Mutating a minibinder against an iron-sulfur cluster assembly accessory protein

A phenylalanine on a β-strand lay in the middle of the target site, with side chains from a loop, a strand and both helices of the starting binder gathered around it. The target was an iron-sulfur cluster assembly accessory protein from unclassified Enterobacteriaceae, possibly a single domain of it, and the binder was a 64-residue minibinder. Every structure and every effect on binding described here was computed by a predictive model, and none was measured.

Target sequence: MKNTAKLLHLKCHQNYIGIFLTSTAYTRLLKINENNIDKKFIYLSLKKSGCLGHKYYITLFKKINNSILFFNKQIDIYIEQKNIFLIDGIIIDYEVQPFHNKFKYYNKNIQHVCGCGESFNIKNIQEK

Starting binder sequence: QSEEDGLYVISGPSRARMRRYLRRMLREGRLPERVRREIERLLEILDEMLEYEYEAEEEEEEEQ

Structure prediction before any mutation:
């Protein structure tokens, strides 16, 4: 069986680890892309959260200056350059629950997650 | 559809760096079992590819 089919979606950016999607996350993003009739762009971003200070989220938005494109054959994900150090290497899952489905995010930069599971604290990262 | 579990990669710079990072995530991360299995399947693919690349590099060095 050819396991290399998943690696055919690899694109090389010299300075980045990449973005990883579980099978359910990949399927969910494909569906979002199919329903994206307004020609908006998928952005992976951070916003302030009251629990621990930061929360990852995915949204459809207009193209933003100084964005970095991470893509494979069927999905393009844009990230603002200012956020890349906090996002690079992220693993994105789409968790299916009987009463709620949601994206979950895992990254080496996460030190703590609040009791609600929605926000995290950033490890001490040197930005140089 | 019946699907093969395993991570889909959106852009990555090199297989060796990706492999080291993902192994670190398995050792240090608190990940759901389903996510861990998908990482492990990608690592199997990366391990095969890196063995192939390493053997090619050894041949080039010996020919110098």
């Amino acid at each position: 069986m050819k396991n290399t089919a998943k690696l055919l979606h690899l694109k090389c950016h010299q300075n980045y680890i990449g973005i990883f999607l579980t099978s359910t996350a990949y399927t969910r993003l494909l569906k979002i892309n199919e329903n994206n009739i307004d020609k908006k762009f998928i952005y992976l971003s951070l916003k302030k959260s009251g629990c621990l200070g930061h929360k990852y989220y995915i949204t459809l938005f207009k193209k933003i200056n100084n964005s970095i494109l991470f893509f494979n054959k069927q999905i393009d994900i844009y990230i603002e350059q200012k956020n890349i150090f906090l996002i690079d290497g992220i693993i994105i899952d789409y968790e299916v629950q009987p009463f709620h489905n949601k994206f979950k995010y895992y990254n080496k930069n996460i030190q703590h997650v609040c009791g609600c599971g929605e926000s995290f604290n950033i490890k001490n990262i040197q930005e140089k | 559809q019946s699907e093969e579990d395993g991570l889909y990669v959106i852009s990555g710079p090199s297989r060796a760096r990706m492999r080291r990072y993902l192994r670190r995530m398995l050792r240090e991360g608190r990940l759901p079992e389903r996510v861990r299995r998908e990482i492990e399947r990608l690592l199997e693919i990366l391990d095969e590819m890196l063995e192939y690349e390493y053997e090619a590099e050894e041949e080039e060095e010996e020919e110098q």

All mutations were made in the binder. Each round began from the baseline, meaning the best design up to that point.

Round 1 tested Val9Ile+Pro32Ser. Val9, on the binder's strand, rested against target Leu10 and Phe20, while Pro32, in the loop between the helices, lay on target Tyr106. The pair was predicted to impair binding and was dropped. Ile9 only grazed target Leu7 and Leu8, and Ser32 kept little contact with Tyr106. Both positions had lost nonpolar contact, so either could have been responsible.

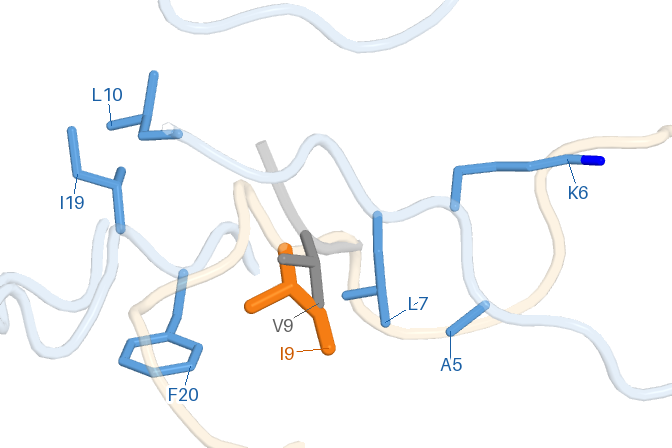
Val9Ile near target Leu7, Leu10 and Phe20, with the old side chain in gray, the new one in orange and target residues in blue. Here and below, any dashes link polar atoms that lie close in one sampled model; the text counts only contacts that most of the models share.

Round 2 combined Tyr8Ile+Met18Gln. Tyr8, on the strand, made a backbone hydrogen bond with target Leu21 and touched Ser23 and Tyr26. Met18, in the first helix, touched target Phe20. This design was predicted to improve binding and became the baseline. In a shifted pose, Ile8 lay against target Phe20, Leu21 and Thr22, and binder Val9 took over the backbone pairing. Gln18 still touched target Phe20 and added a hydrogen bond to the backbone of Ile17. Isoleucine suits a strand, and glutamine offers an amide that methionine lacks, so either or both may have helped.

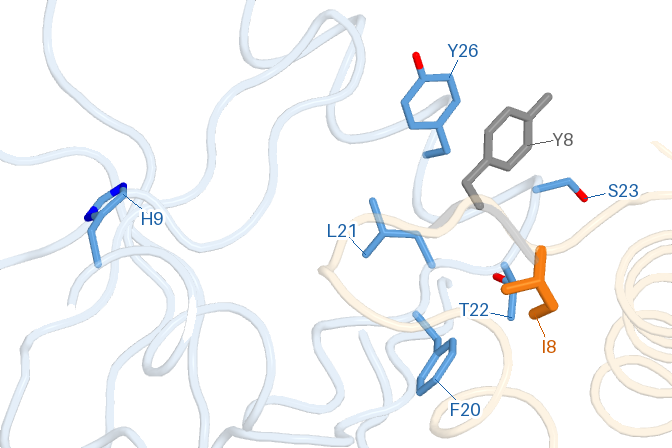
Tyr8Ile with target Phe20, Leu21, Thr22, Ser23 and Tyr26.

In round 3, Pro32Val replaced the loop proline lying on target Tyr106. It was predicted to impair binding, and the proline stayed. Val32 made only marginal contact with the tyrosine, and the pose moved, taking binder Ile8 off the target strand. Since valine is also nonpolar, the result suggested a need for proline's ring shape or its restraint on the loop.

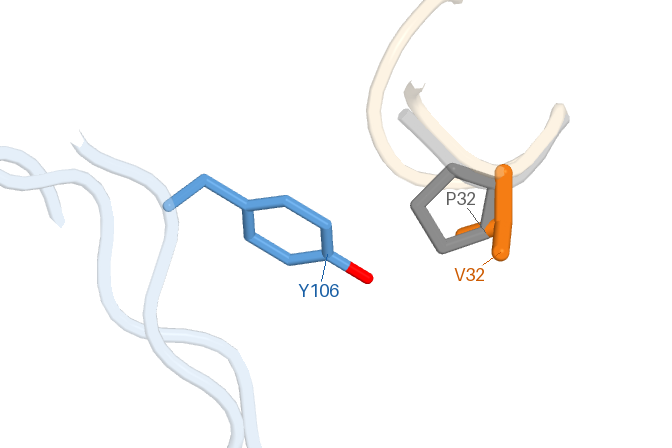
Pro32Val beside target Tyr106.

Gly6Ser+Val9Ser followed in round 4. Gly6, in the loop before the strand, grazed target Ser23. Val9 paired with the backbone of target Leu21 and touched Tyr26, Phe71 and Lys73. The prediction was impaired binding, so neither was kept. Ser6 had no lasting contact, and Ser9 lost the pairing and only brushed target Ile19 and Phe71. A small polar residue probably served this aromatic patch poorly, though its effect was not isolated.

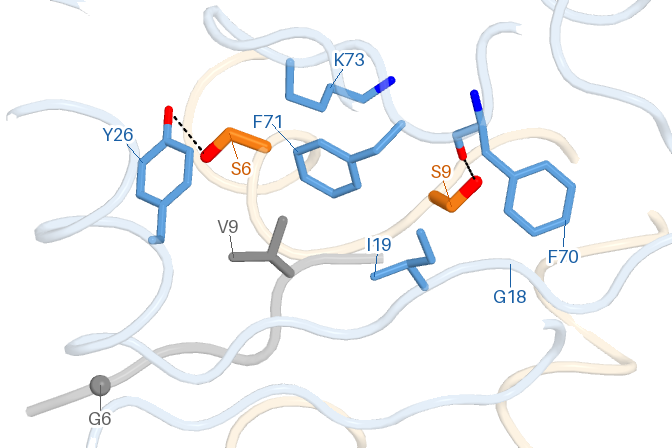
Val9Ser and Gly6Ser with target Ile19, Tyr26, Phe71 and Lys73, the old binder laid onto the new pose.

Round 5 introduced Leu7Pro+Leu22Arg. Binder Leu7, just before the strand, lightly touched target Leu21 and Ser23, and Leu22, in the first helix, sat on target Phe20. Together they were predicted to impair binding severely, and both were discarded. Neither new residue held a contact, and in the shifted pose binder Ile8 lost its packing on the target strand. Proline may have distorted the approach to the strand, while arginine brought a charge to a nonpolar surface.

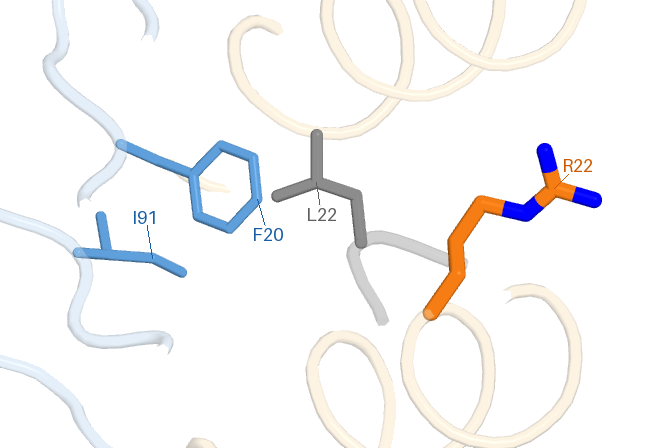
Leu22Arg with target Phe20 and Ile91.

Round 6 made the single mutation Ser11Gly, just past the strand. The serine had touched target Phe71 and hydrogen-bonded to the backbone of Asn72. The change was predicted to improve binding and joined the baseline. Gly11 formed a backbone-to-backbone hydrogen bond with target Phe71. Binder Ile8 traded its earlier packing for backbone pairing with target Leu21, and binder Leu7 settled on target Phe20 and Thr22. Glycine can adopt backbone angles that are unfavorable for other residues, which may have let the whole segment align better.

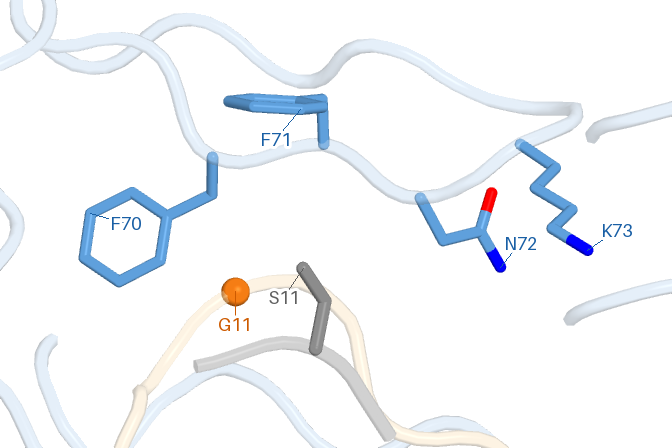
Ser11Gly with target Phe70, Phe71, Asn72 and Lys73.

Round 7 tried Leu22Ile+Arg34Met. Leu22 lay on target Phe20, and Arg34, in the second helix, formed a salt bridge with target Asp93. Binding was predicted to be impaired, and the baseline stood. Ile22 still touched target Phe20 and also reached Ile91, but Met34 found no stable partner. Losing the salt bridge was a plausible cause, although a β-branched residue in the first helix could also have carried a cost.

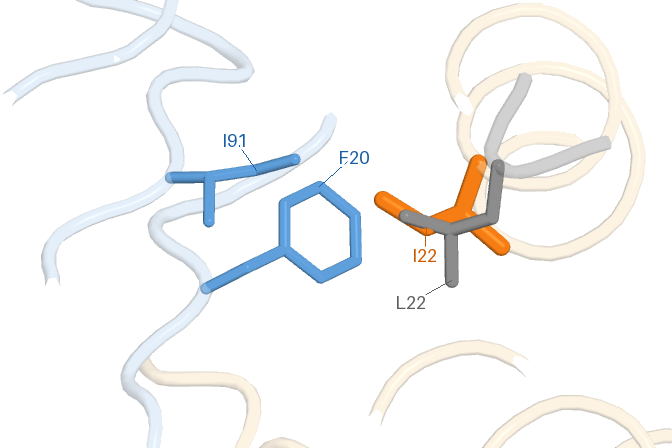
Leu22Ile with target Phe20 and Ile91.

In round 8, Leu22Lys alone changed the leucine on target Phe20. It was predicted to impair binding greatly and was rejected. The binder could not be placed reliably, leaving no new contacts to interpret. The likely difficulty was burying a charged amine against an aromatic and aliphatic patch.

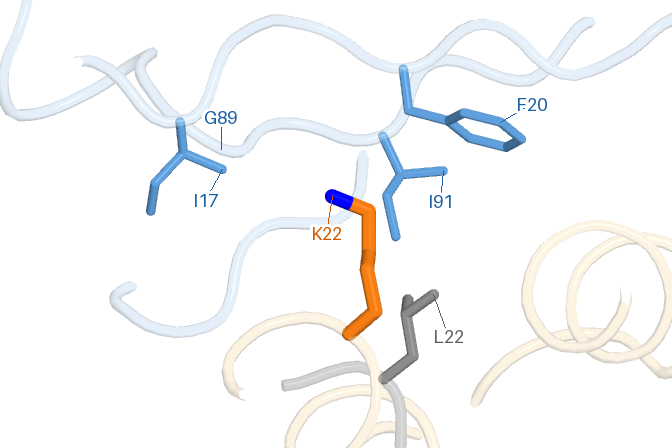
Leu22Lys with target Ile17, Phe20, Gly89 and Ile91.

Round 9 examined Pro13Leu, in the loop leading to the first helix, where the proline touched target Gln14. Predicted binding was essentially unchanged, and the baseline was retained. Leu13 only skimmed target His13 and Tyr16, suggesting that the larger side chain had no pocket to fill.

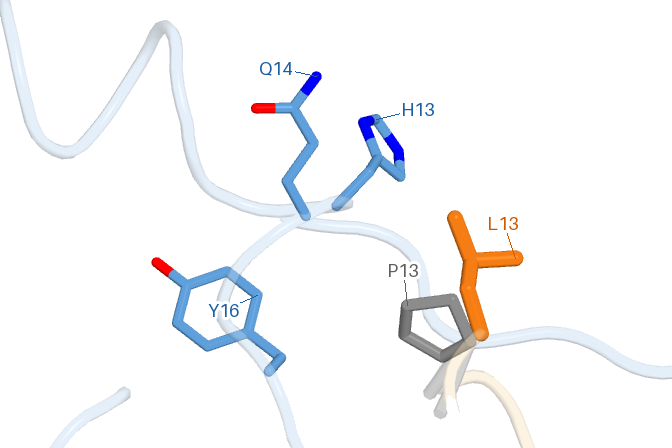
Pro13Leu with target His13, Gln14 and Tyr16.

Round 10 returned to the leucine on target Phe20 with Leu22Ser. The mutation was predicted to impair binding sharply and was not kept. Ser22 hardly reached the ring. The pose shifted, binder Leu7 left target Phe20 and Thr22, and binder Ile8 lost its backbone pairing while regaining its earlier packing. Serine is uncharged, so the loss of nonpolar bulk appeared sufficient to unsettle the interface.

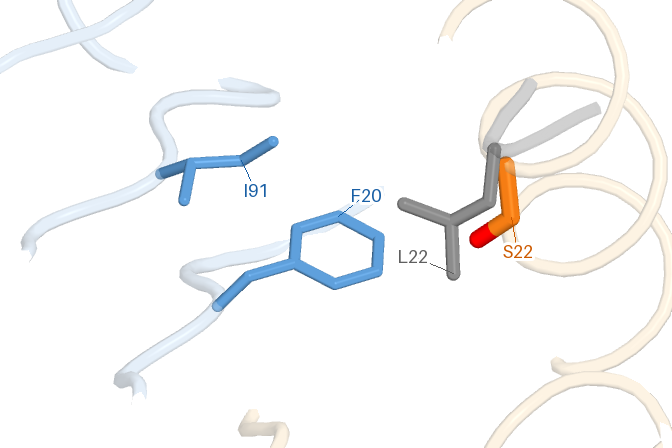
Leu22Ser with target Phe20 and Ile91.

Ile10Thr was the mutation in round 11. Ile10, on the strand, paired with the backbone of target Ile19, and its side chain sat among target Leu21, Phe70, Phe71, Asn72 and Ile77. Strongly impaired binding was predicted, so isoleucine remained. In the altered pose, Thr10 merely brushed target His13, and the backbone bonds from binder positions 8 and 10 were gone. Threonine is β-branched like isoleucine, which pointed to its smaller size and hydroxyl as the mismatch with this largely hydrophobic pocket.

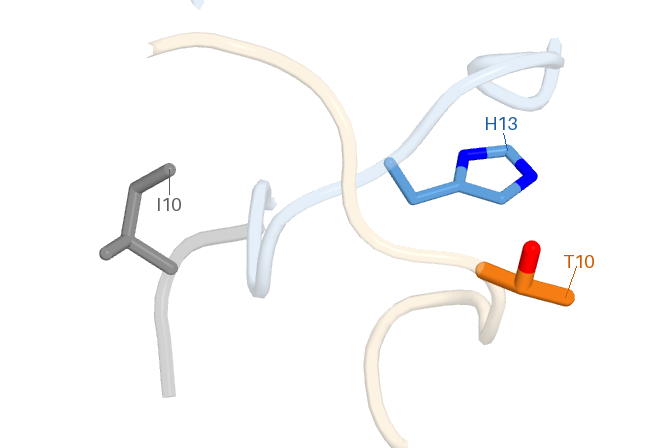
Ile10Thr with target His13, the old binder laid onto the new pose.

Round 12 paired the loop mutations Gly6Pro+Pro13Ala. Gly6 lightly touched target Leu21 and Ser23, and Pro13 met target Gln14. They were predicted to leave binding about the same and were not adopted. Pro6 held no contact, while Ala13 made backbone hydrogen bonds with target Tyr16 and Ile17. Binder Ile10 gained packing, but binder Leu42 left target Phe20, so gains and losses may have cancelled.

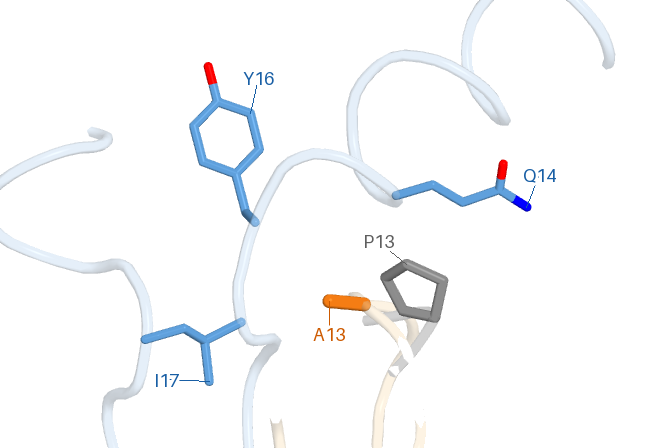
Pro13Ala with target Gln14, Tyr16 and Ile17.

Round 13 tested Gly6Pro+Tyr52Glu. Gly6 grazed target Leu21 and Ser23, and Tyr52, far along the second helix, had no persistent contact. Predicted binding neither improved nor declined appreciably, and the baseline stayed. Neither new residue engaged the target, consistent with both positions lying outside the core of the interface.

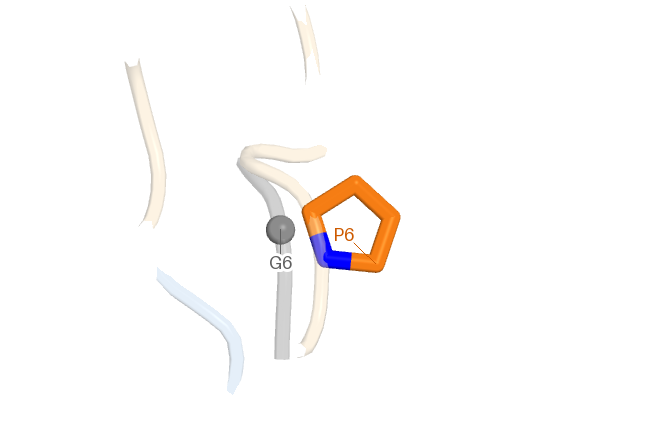
Gly6Pro, with no target residue near enough to be drawn.

In round 14, Asp5Asn+Arg30Ala altered loop residues that only brushed target Ser23 and Tyr106, respectively. No real change in binding was predicted, and the pair was set aside. Asn5 and Ala30 kept the same faint contacts, so the original charges probably contributed little.

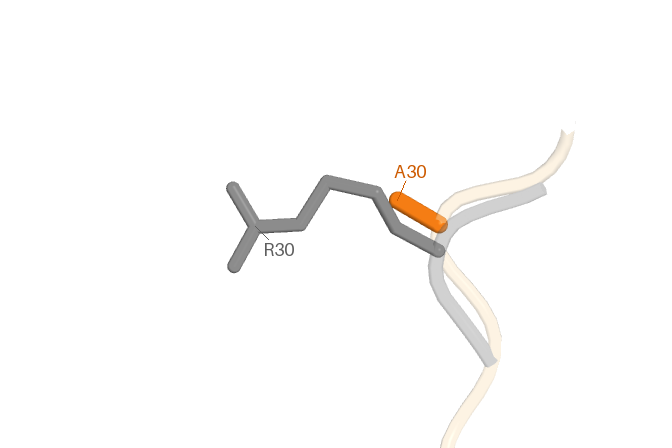
Arg30Ala, with no target residue close enough to show.

Round 15 made Glu38Gln in the second helix. Glu38 lay against target Thr22 and Ser23, hydrogen-bonding to both the backbone and the side chain of the serine. Binding was predicted to stay much the same, and glutamate was retained. Gln38 kept the threonine contact and the bond to the serine backbone. Neither the negative charge nor the bond to the hydroxyl seemed essential.

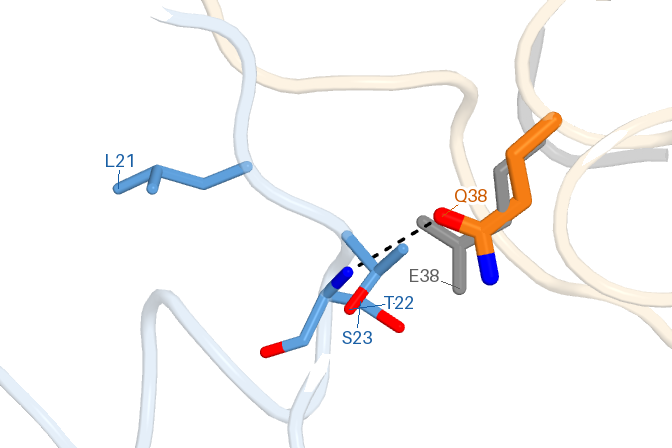
Glu38Gln with target Leu21, Thr22 and Ser23.

Round 16 applied Leu22Glu+Leu42Tyr to a leucine in each helix, both touching target Phe20. The combination was predicted to impair binding heavily and was discarded. Both new residues still touched Phe20, so the contacts did not explain the result. A carboxylate against a nonpolar ring would fit the earlier losses at position 22, but the bulkier tyrosine could have contributed.

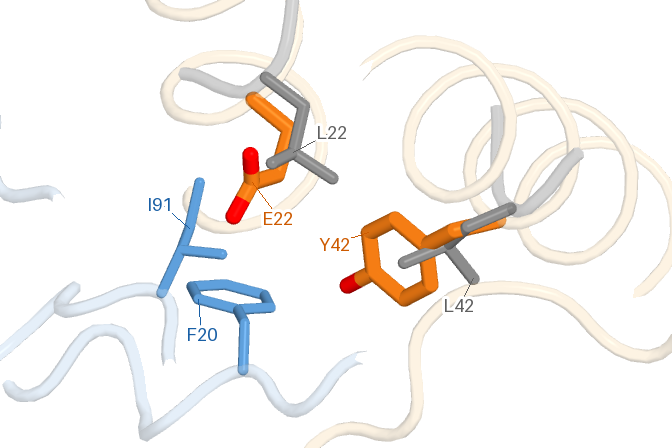
Leu22Glu and Leu42Tyr with target Phe20 and Ile91.

Round 17, Ile8Tyr+Gln18Met, restored two starting residues while keeping Gly11. Ile8 paired with target Leu21 and touched Tyr26. Gln18 bonded to the backbone of target Ile17 and lay against that residue and Phe20. The reversal was predicted to impair binding and was dropped. The pose moved, Tyr8 lost steady contact, and Met18 touched target His9 and Phe20 without the hydrogen bond. This supported the pair from round 2, again without separating its members.

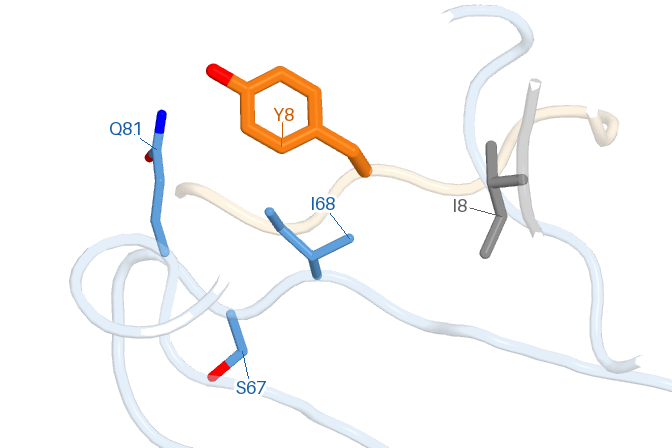
Ile8Tyr with target Ser67, Ile68 and Gln81, the old binder laid onto the new pose.

Round 18 tried Val35Ile+Glu38Ser in the second helix. Val35 touched target Asp93, while Glu38 touched target Thr22 and hydrogen-bonded to Ser23. The prediction for binding was about level with the baseline, which was kept. Ile35 additionally reached target Ile91 and Tyr106, whereas Ser38 lost contact. The added packing may have offset the lost hydrogen bonds, or neither mattered much.

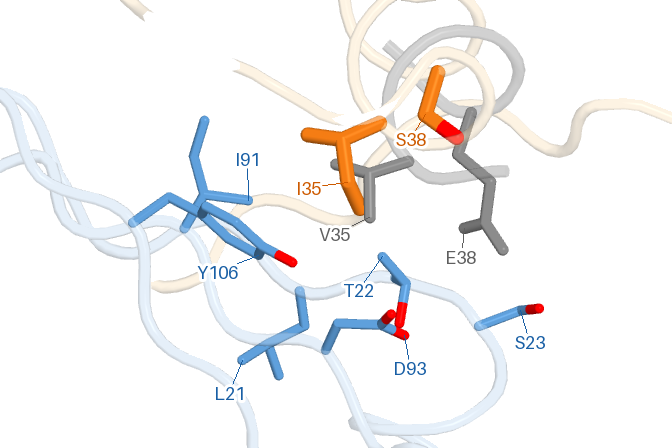
Val35Ile and Glu38Ser with target Thr22, Ser23, Ile91, Asp93 and Tyr106.

The best design overall was the baseline from round 6, carrying Tyr8Ile+Ser11Gly+Met18Gln. Together these mutations were predicted to improve binding greatly over the start, with a confidently modelled interface.

Final binder sequence: QSEEDGLIVIGGPSRARQRRYLRRMLREGRLPERVRREIERLLEILDEMLEYEYEAEEEEEEEQ

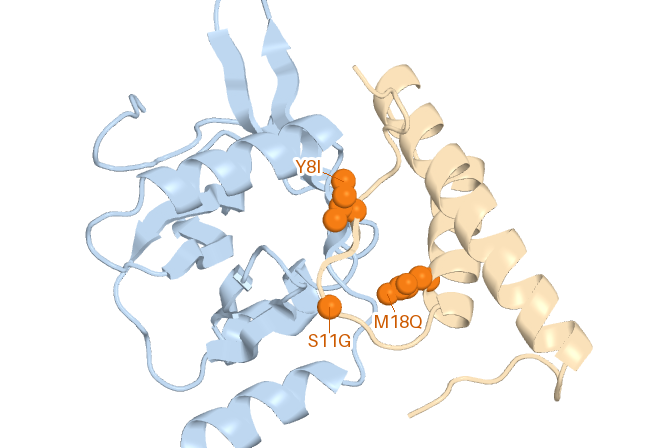
The final complex, with the target in pale blue, the binder in pale orange and the side chains that differ from the start as orange spheres.

The predictions favored a binder that paired a short strand with the backbone of target Ile19 and Leu21 and covered target Phe20 with mostly nonpolar side chains. The clearest needs were Ile10 in the pocket around target Leu21, Phe70, Phe71 and Ile77, and Leu22 on target Phe20. Glycine was preferred to serine at binder position 11. Ile8 on the strand and a hydrogen-bonding Gln18 were favored as a pair. Pro32 on target Tyr106 was worth keeping, as were probably Val9 and the salt bridge from Arg34 to target Asp93, although those two were changed only alongside other mutations.

Binder positions 5, 6, 13, 30, 35, 38 and 52 each accepted at least one substitution with little predicted effect. What the predictions most disfavored was a polar residue at position 10, or a polar or charged one at position 22, where this target called for bulky aliphatic side chains.